Engineer: The target is a bacterial DNA-binding transcriptional regulator of the ArsR family.

Target sequence: MATFHPQLHTIFAALSDKTRLNVIERLAMGPASISELSEPFKMAGPSFLKHIKVLESAGLVRSEKRGRVRSVTLMPDALQWVDHWVGRHRQQWEHRLDNLGTFLSDGDN

Starting minibinder: SDDAADNRVDNNLPKDELGPKMIAGYYRYMSLVKAFDEAMAARDKKGFVEAYKKTTRAQGRFFRLFEKLKKLMQQ

The predicted pose of the binder on its target:
């Protein structure tokens, strides 16, 4: 049985949270510090850092210390892999369309 | 048409539903590809046509959700 791709599930699960989606949306505008990202959410620091770790574990963000500030940056590498997966599946489905035409024209083989 | 209505519903998806919808859409699309292959192997022409239609629609919905995600991450 073909297994569902665990990397796709991990990426989509990381994005199945309102806080994490808002973080991603902010980071699409450019890098931000932990302090900047946490400010709108009014949650405890450890709870907010847990969200960042989930995103980082999924390969969606990267954090780096620069002096006293921890900067977070959006990482599109996970989406590149999903994009390639989408392309392969579109192509495979087009090949199935070719088989459909042959199957329908050949009758009951 | 039903296809146009389905597309409009996807375009109005709230952002906080994007992740759950992508998970459900991914599993549904993959399950329907399997059903298509099974109908093809069984030479079930009626089931094959229905499986093809459902799978094509599910693929379109999933790819549209992915385009929304790419837009959100690329601004």
């Amino acid at each position: 049985m073909a297994t569902f791709h665990p990397q796709l599930h991990t990426i989509f699960a990381a994005l199945s949270d309102k806080t994490r989606l808002n973080v991603i949306e902010r980071l699409a505008m450019g890098p931000a510090s932990i302090s900047e990202l946490s400010e709108p959410f009014k949650m405890a620091g450890p709870s907010f850092l847990k969200h960042i770790k989930v995103l980082e574990s999924a390969g969606l963000v990267r954090s780096e210390k620069r002096g006293r500030v921890r900067s977070v940056t959006l990482m599109p590498d996970a989406l590149q892999w999903v994009d390639h997966w989408v392309g392969r599946h579109r192509q495979q489905w087009e090949h199935r369309l070719d088989n459909l035409g042959t199957f329908l024209s050949d009758g009951d083989n | 048409s039903d296809d146009a209505a389905d597309n409009r519903v996807d375009n109005n998806l709230p952002k906080d539903e994007l992740g759950p919808k992508m998970i459900a859409g991914y599993y549904r699309y993959m399950s329907l590809v399997k059903a298509f292959d099974e109908a093809m192997a069984a030479r079930d022409k009626k089931g094959f046509v229905e499986a093809y239609k459902k799978t094509t629609r599910a693929q379109g919905r999933f790819f549209r959700l992915f385009e929304k995600l790419k837009k959100l991450m690329q601004q």

Analyst: All structures and changes in binding here are predictions, not measurements.

Engineer: What does p.Gln75Met do at the binder's C-terminus?

Analyst: Gln75 only grazes the target's Ala28 and Met29. The mutant is a better predicted binder and becomes the reference, the design to beat. Met75 rests against target Leu79 and Gln80, so its nonpolar side chain may find useful cover there.

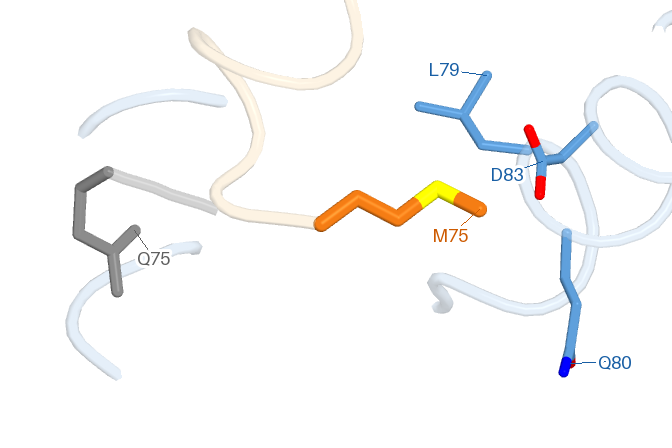
The p.Gln75Met site with target Leu79, Gln80 and Asp83 in blue, the old side chain overlaid in gray and the new one in orange. These views use one predicted model apiece and draw its polar contacts as dashes; the text goes by what most predictions agree on, which may be fewer bonds.

Engineer: And p.Tyr52Ser, in helix 3?

Analyst: Tyr52 lies against target Trp93, Leu97 and Leu100. Predicted binding is essentially unchanged, so the reference stays. Serine reaches only Trp93, which suggests the ring's other contacts are dispensable.

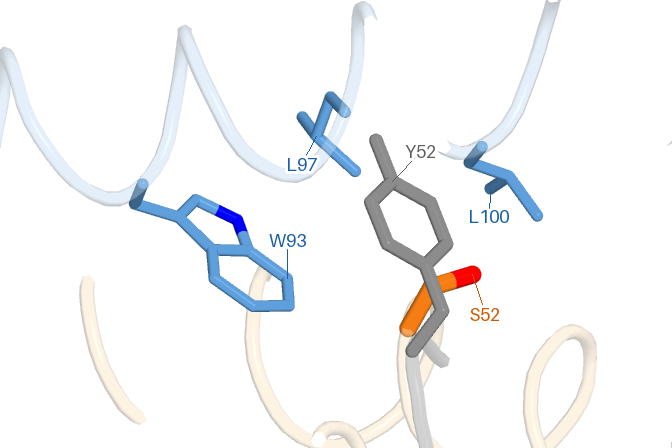
Substitution p.Tyr52Ser beside target Trp93, Leu97 and Leu100.

Engineer: How about p.Lys15Ile + p.Met30Leu + p.Lys46Gln?

Analyst: In helix 2, Lys15 forms a salt bridge with target Glu25, and Met30 meets target Phe4, Trp85 and His89. Lys46, in helix 3, has no lasting contact. Predicted affinity decreases. Ile15 touches Glu25 without pairing charges, Leu30 merely brushes target Thr3 and Phe4, and Gln46 stays free. Either the lost bridge or the lost packing could be responsible.

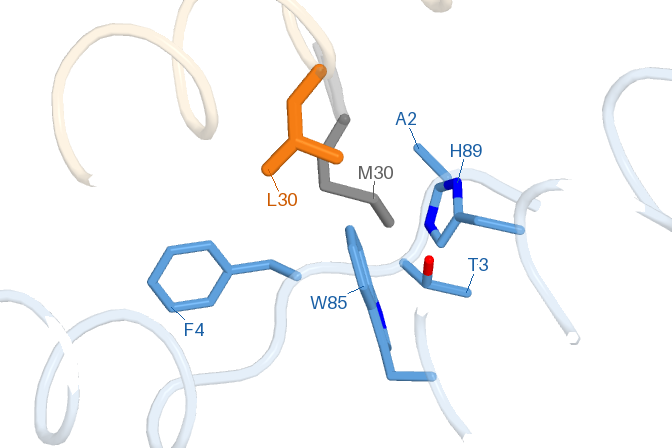
Substitution p.Met30Leu with target Thr3, Phe4, Trp85 and His89.

Engineer: What happens with p.Tyr27Thr?

Analyst: This helix 2 tyrosine leans on target Phe4 and His9. Predicted binding stays about level. Threonine keeps neither contact, so they seem to contribute little.

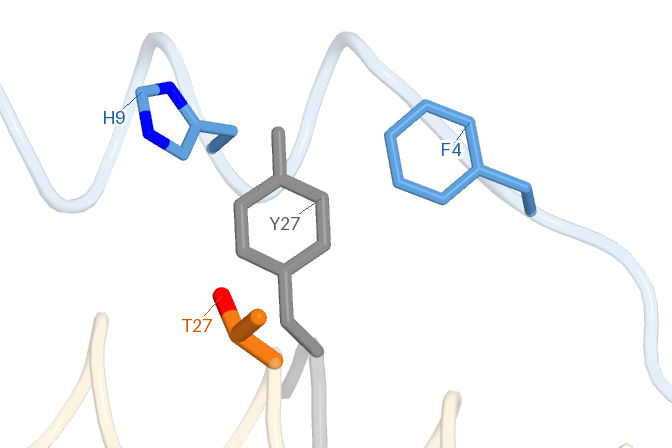
Substitution p.Tyr27Thr near target Phe4 and His9.

Engineer: And p.Lys70Arg?

Analyst: Lys70, in helix 3, pairs with target Asp83. The substitution is predicted to diminish binding. Arginine keeps the salt bridge, but binder Met40, Leu69 and Gln74 lose touch with target Asn99, Leu79 and Ala28, respectively. The bulkier charged group may shift how the binder sits.

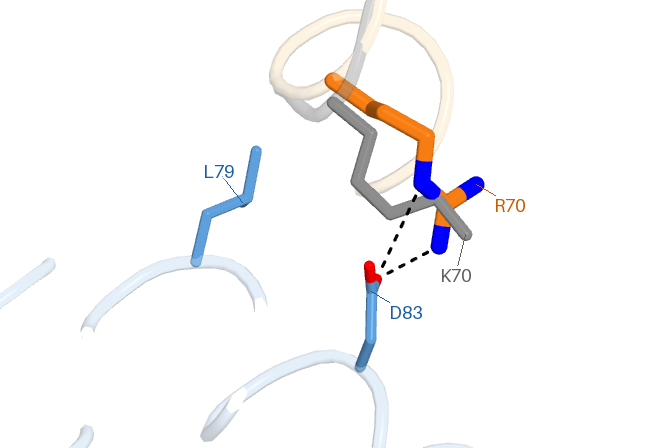
Substitution p.Lys70Arg with target Leu79 and Asp83.

Engineer: What of p.Asp37Tyr + p.Tyr52Met + p.Phe63Ala?

Analyst: Asp37, in helix 2, bridges to target Arg96. In helix 3, Tyr52 covers target Trp93, Leu97 and Leu100, and Phe63 covers Val86 and Arg90. This is a poorer predicted binder. Tyr37 trades the salt bridge for a hydrogen bond and packing, Met52 misses Leu100, and Ala63 loses both partners. Since position 52 tolerates serine, the other two substitutions are likelier causes.

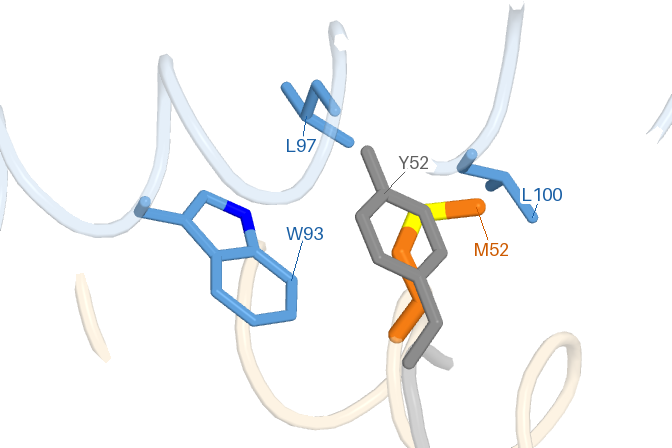
Substitution p.Tyr52Met against target Trp93, Leu97 and Leu100.

Engineer: How does p.Met73Gln fare?

Analyst: Met73, near the end of helix 3, nestles among target Ile24, Leu74 and Leu79. Predicted binding is sharply reduced. The mutant cannot be placed reliably, so its contacts are unknown. Glutamine is similar in size, but burying its polar amide in this hydrophobic patch is probably costly.

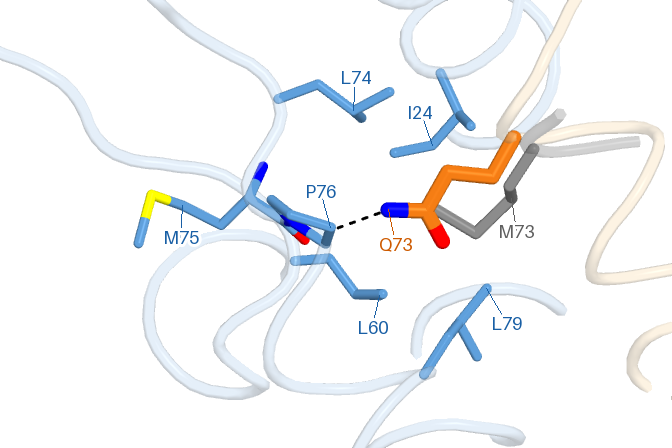
Substitution p.Met73Gln with target Ile24, Leu60, Leu74 and Leu79.

Engineer: And p.Met22Phe, in helix 2?

Analyst: Met22 sits against target Phe12. The mutant is less likely to bind, by the model. Phe22 still meets Phe12, and binder Lys45 gains target Leu104, so the contacts don't explain the decline. A rigid ring may fit this spot less well.

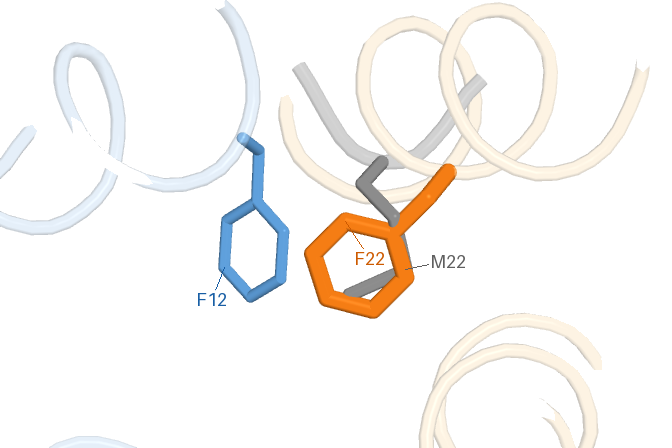
Substitution p.Met22Phe beside target Phe12.

Engineer: What about p.Pro14Asp + p.Lys15Tyr + p.Tyr27Asn?

Analyst: Pro14 is a loop residue with no regular partner, Lys15 pairs with target Glu25, and Tyr27 touches target Phe4 and His9. Predicted affinity falls. Asp14 remains free, Tyr15 meets target Leu21 and hydrogen-bonds to Glu25, and Asn27 just skims His9. Losing the salt bridge or the proline's stiffness could matter, but the effects can't be separated.

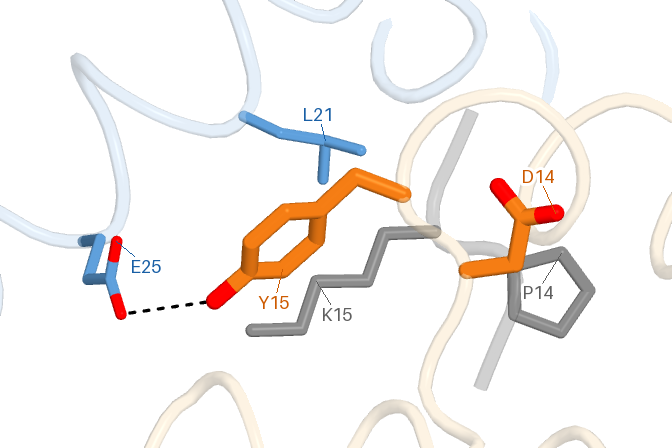
Substitutions p.Pro14Asp + p.Lys15Tyr with target Leu21 and Glu25.

Engineer: What does p.Val33Ala do?

Analyst: Val33, in helix 2, is only just within reach of target Arg96. There is no real change in predicted binding. Alanine makes no stable contact, and apparently there is little to lose.

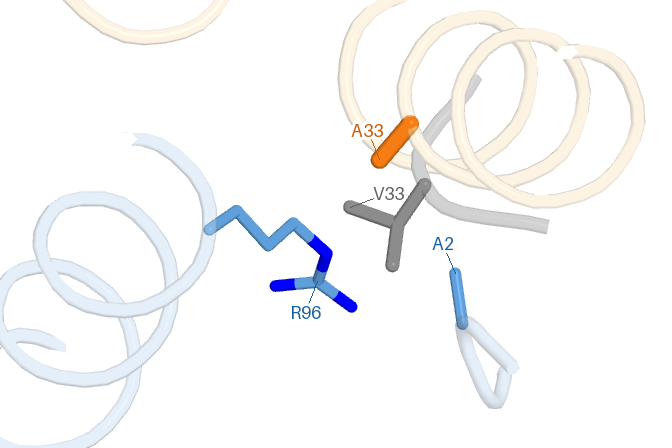
Substitution p.Val33Ala with target Ala2 and Arg96.

Engineer: And p.Asn7Lys, in helix 1?

Analyst: Asn7 lies away from the target. Predicted binding is improved, and this mutant becomes the reference. Lys7 has no steady contact either, so the interface offers no explanation.

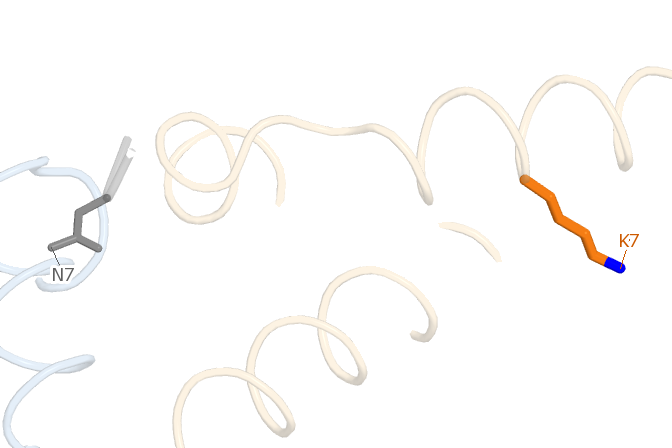
Substitution p.Asn7Lys, with the old binder overlaid on the new pose and no target residue close enough to draw.

Engineer: How about p.Lys15Leu + p.Tyr27Asn + p.Phe66Ile?

Analyst: Lys15 bridges to target Glu25, while Tyr27 touches target Phe4 and here hydrogen-bonds to His9. Phe66, in helix 3, lies over target Val82, Asp83 and Val86. Predicted affinity is about the same, so none is kept. Leu15 moves to target Leu21 and Asn22, Asn27 disengages, and Ile66 exchanges Asp83 for target Phe12. Gains and losses may be cancelling.

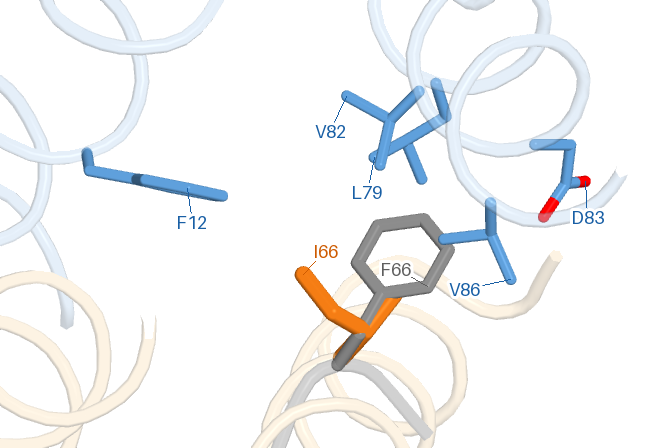
Substitution p.Phe66Ile in the triple mutant, with target Phe12, Val82, Asp83 and Val86.

Engineer: And p.Phe66Ile alone?

Analyst: Phe66 again starts on target Val82, Asp83 and Val86. Predicted affinity increases, and Ile66 joins the reference. It contacts Phe12 and both valines, an entirely nonpolar set that plausibly suits a compact, branched side chain. Binder Met22 also gains target Leu15, and binder Tyr26 gains Phe12. The previous mutant's other two substitutions, taken together, evidently offset this benefit.

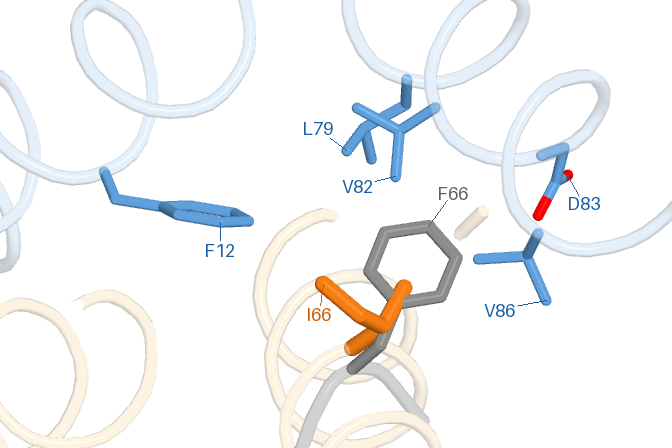
Substitution p.Phe66Ile alone, with target Phe12, Val82, Asp83 and Val86.

Engineer: What comes of p.Met22Leu + p.Ile23Leu + p.Phe48Ala?

Analyst: In helix 2, Met22 touches target Phe12 and Leu15, and Ile23 touches target Phe12 and Ala13. Phe48, in helix 3, rests on target Leu100 and Phe103. The combination is predicted to boost binding and is carried forward. Leu22 keeps only Phe12, Leu23 adds target His9, and Ala48 scarcely reaches its old partners, while binder Phe36 picks up Leu100. Repacking may let the helices settle better, though no single substitution can be credited.

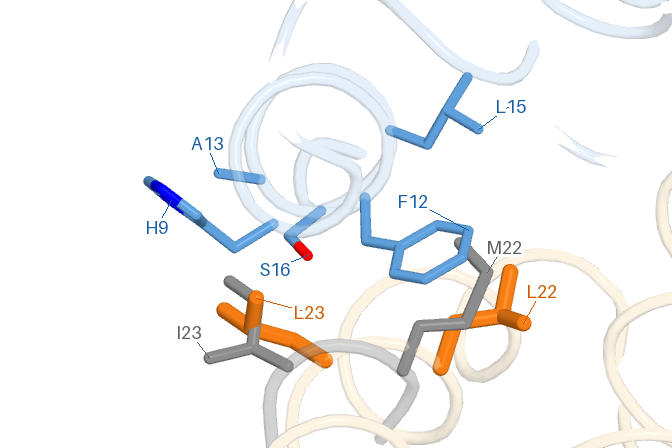
Substitutions p.Met22Leu + p.Ile23Leu with target His9, Phe12, Ala13 and Leu15.

Engineer: What about the reversal p.Lys7Asn?

Analyst: Lys7 is still clear of the target. Predicted binding is about unchanged, and the reference keeps lysine. Asparagine makes no contact either, so lysine's earlier advantage may depend on context or be unreliable.

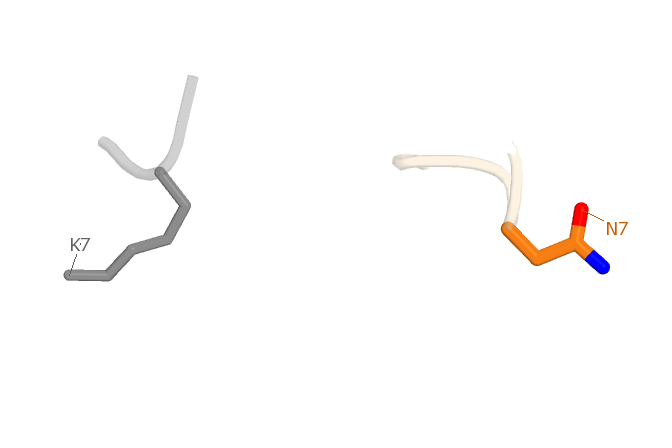
Substitution p.Lys7Asn, with the old binder overlaid on the new pose and no target residue nearby.

Engineer: And p.Tyr52Ala + p.Phe62Leu + p.Met75Gln?

Analyst: Tyr52 spans target Trp93, Leu97 and Leu100, and Phe62, also in helix 3, meets target Phe12 and Trp85. Met75 by now only brushes target Ala28. By the model, this mutant is more likely to bind, and it becomes the reference. Ala52 retains Trp93, Leu62 retains Trp85, and Gln75 likewise grazes Ala28. Binder Gln59 gains a hydrogen bond to the backbone of target His89. Smaller side chains might let helix 3 sit more snugly, but their shares are unresolved.

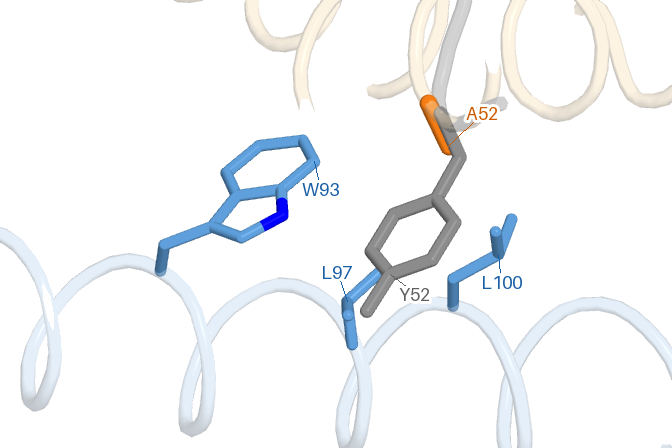
Substitution p.Tyr52Ala with target Trp93, Leu97 and Leu100.

Engineer: How does p.Lys15Val + p.Gly19Gln + p.Pro20Thr fare, in helix 2?

Analyst: Lys15 pairs with target Glu25, Gly19's backbone hydrogen-bonds to target Ser16, and Pro20 rests on that serine. Predicted affinity holds roughly steady, so the reference stands. Val15 meets target Lys18 and Leu21, Gln19 meets target Asp17 and Lys18, and Thr20 has no lasting partner. New packing may compensate for the lost polar bonds.

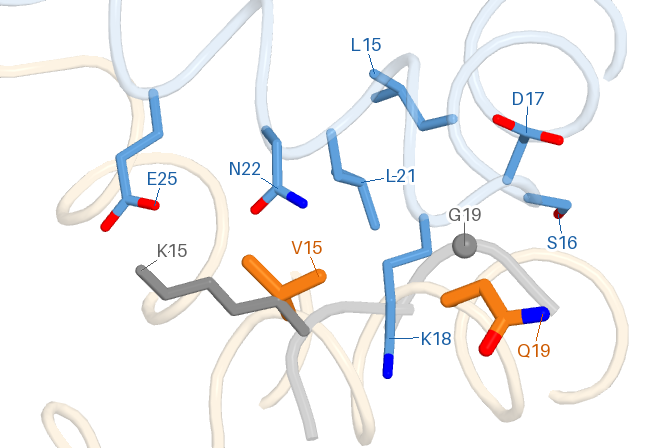
Substitutions p.Lys15Val + p.Gly19Gln with target Ser16, Asp17, Lys18, Leu21 and Glu25.

Engineer: Which design is best overall?

Analyst: The current reference, a far better predicted binder than the start, with a confidently modelled interface. It carries p.Asn7Lys + p.Met22Leu + p.Ile23Leu + p.Phe48Ala + p.Tyr52Ala + p.Phe62Leu + p.Phe66Ile.

Final sequence: SDDAADKRVDNNLPKDELGPKLLAGYYRYMSLVKAFDEAMAARDKKGAVEAAKKTTRAQGRLFRLIEKLKKLMQQ

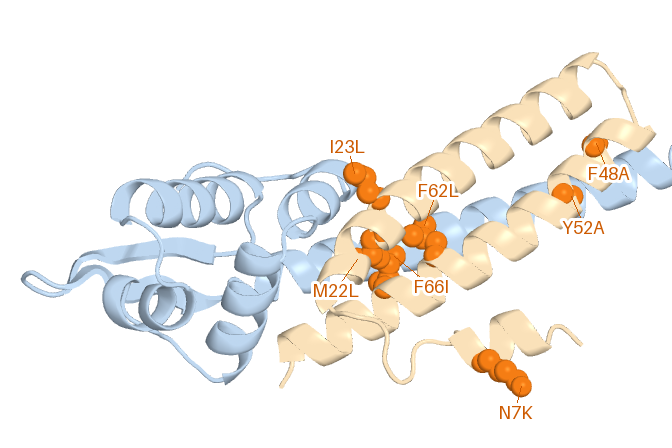
The final complex, with the target pale blue, the binder pale orange and side chains that differ from the start as orange spheres.

Engineer: So what does this target want from a binder?

Analyst: The predictions favor a largely hydrophobic face on helices 2 and 3. The clearest preferences are methionine at binder position 73, against target Ile24, Leu74 and Leu79, and isoleucine at 66, against target Phe12 and Val86. Leucines at 22, 23 and 62 and alanines at 48 and 52 are favored too, though only in combinations. Binder Tyr26, Phe36 and Phe63 supply aromatic packing on target Trp85, Trp93 and Val86, and binder Lys15, Asp37 and Lys70 pair with target Glu25, Arg96 and Asp83, although no mutant isolates the worth of those contacts. Binder positions 27, 33 and 52 tolerate smaller residues.

The predictions argue against polar glutamine at 73 above all, then phenylalanine at 22, arginine at 70 and, less certainly, removing Asp37 and Phe63 together. Fit appears to count for more than bulk on this surface.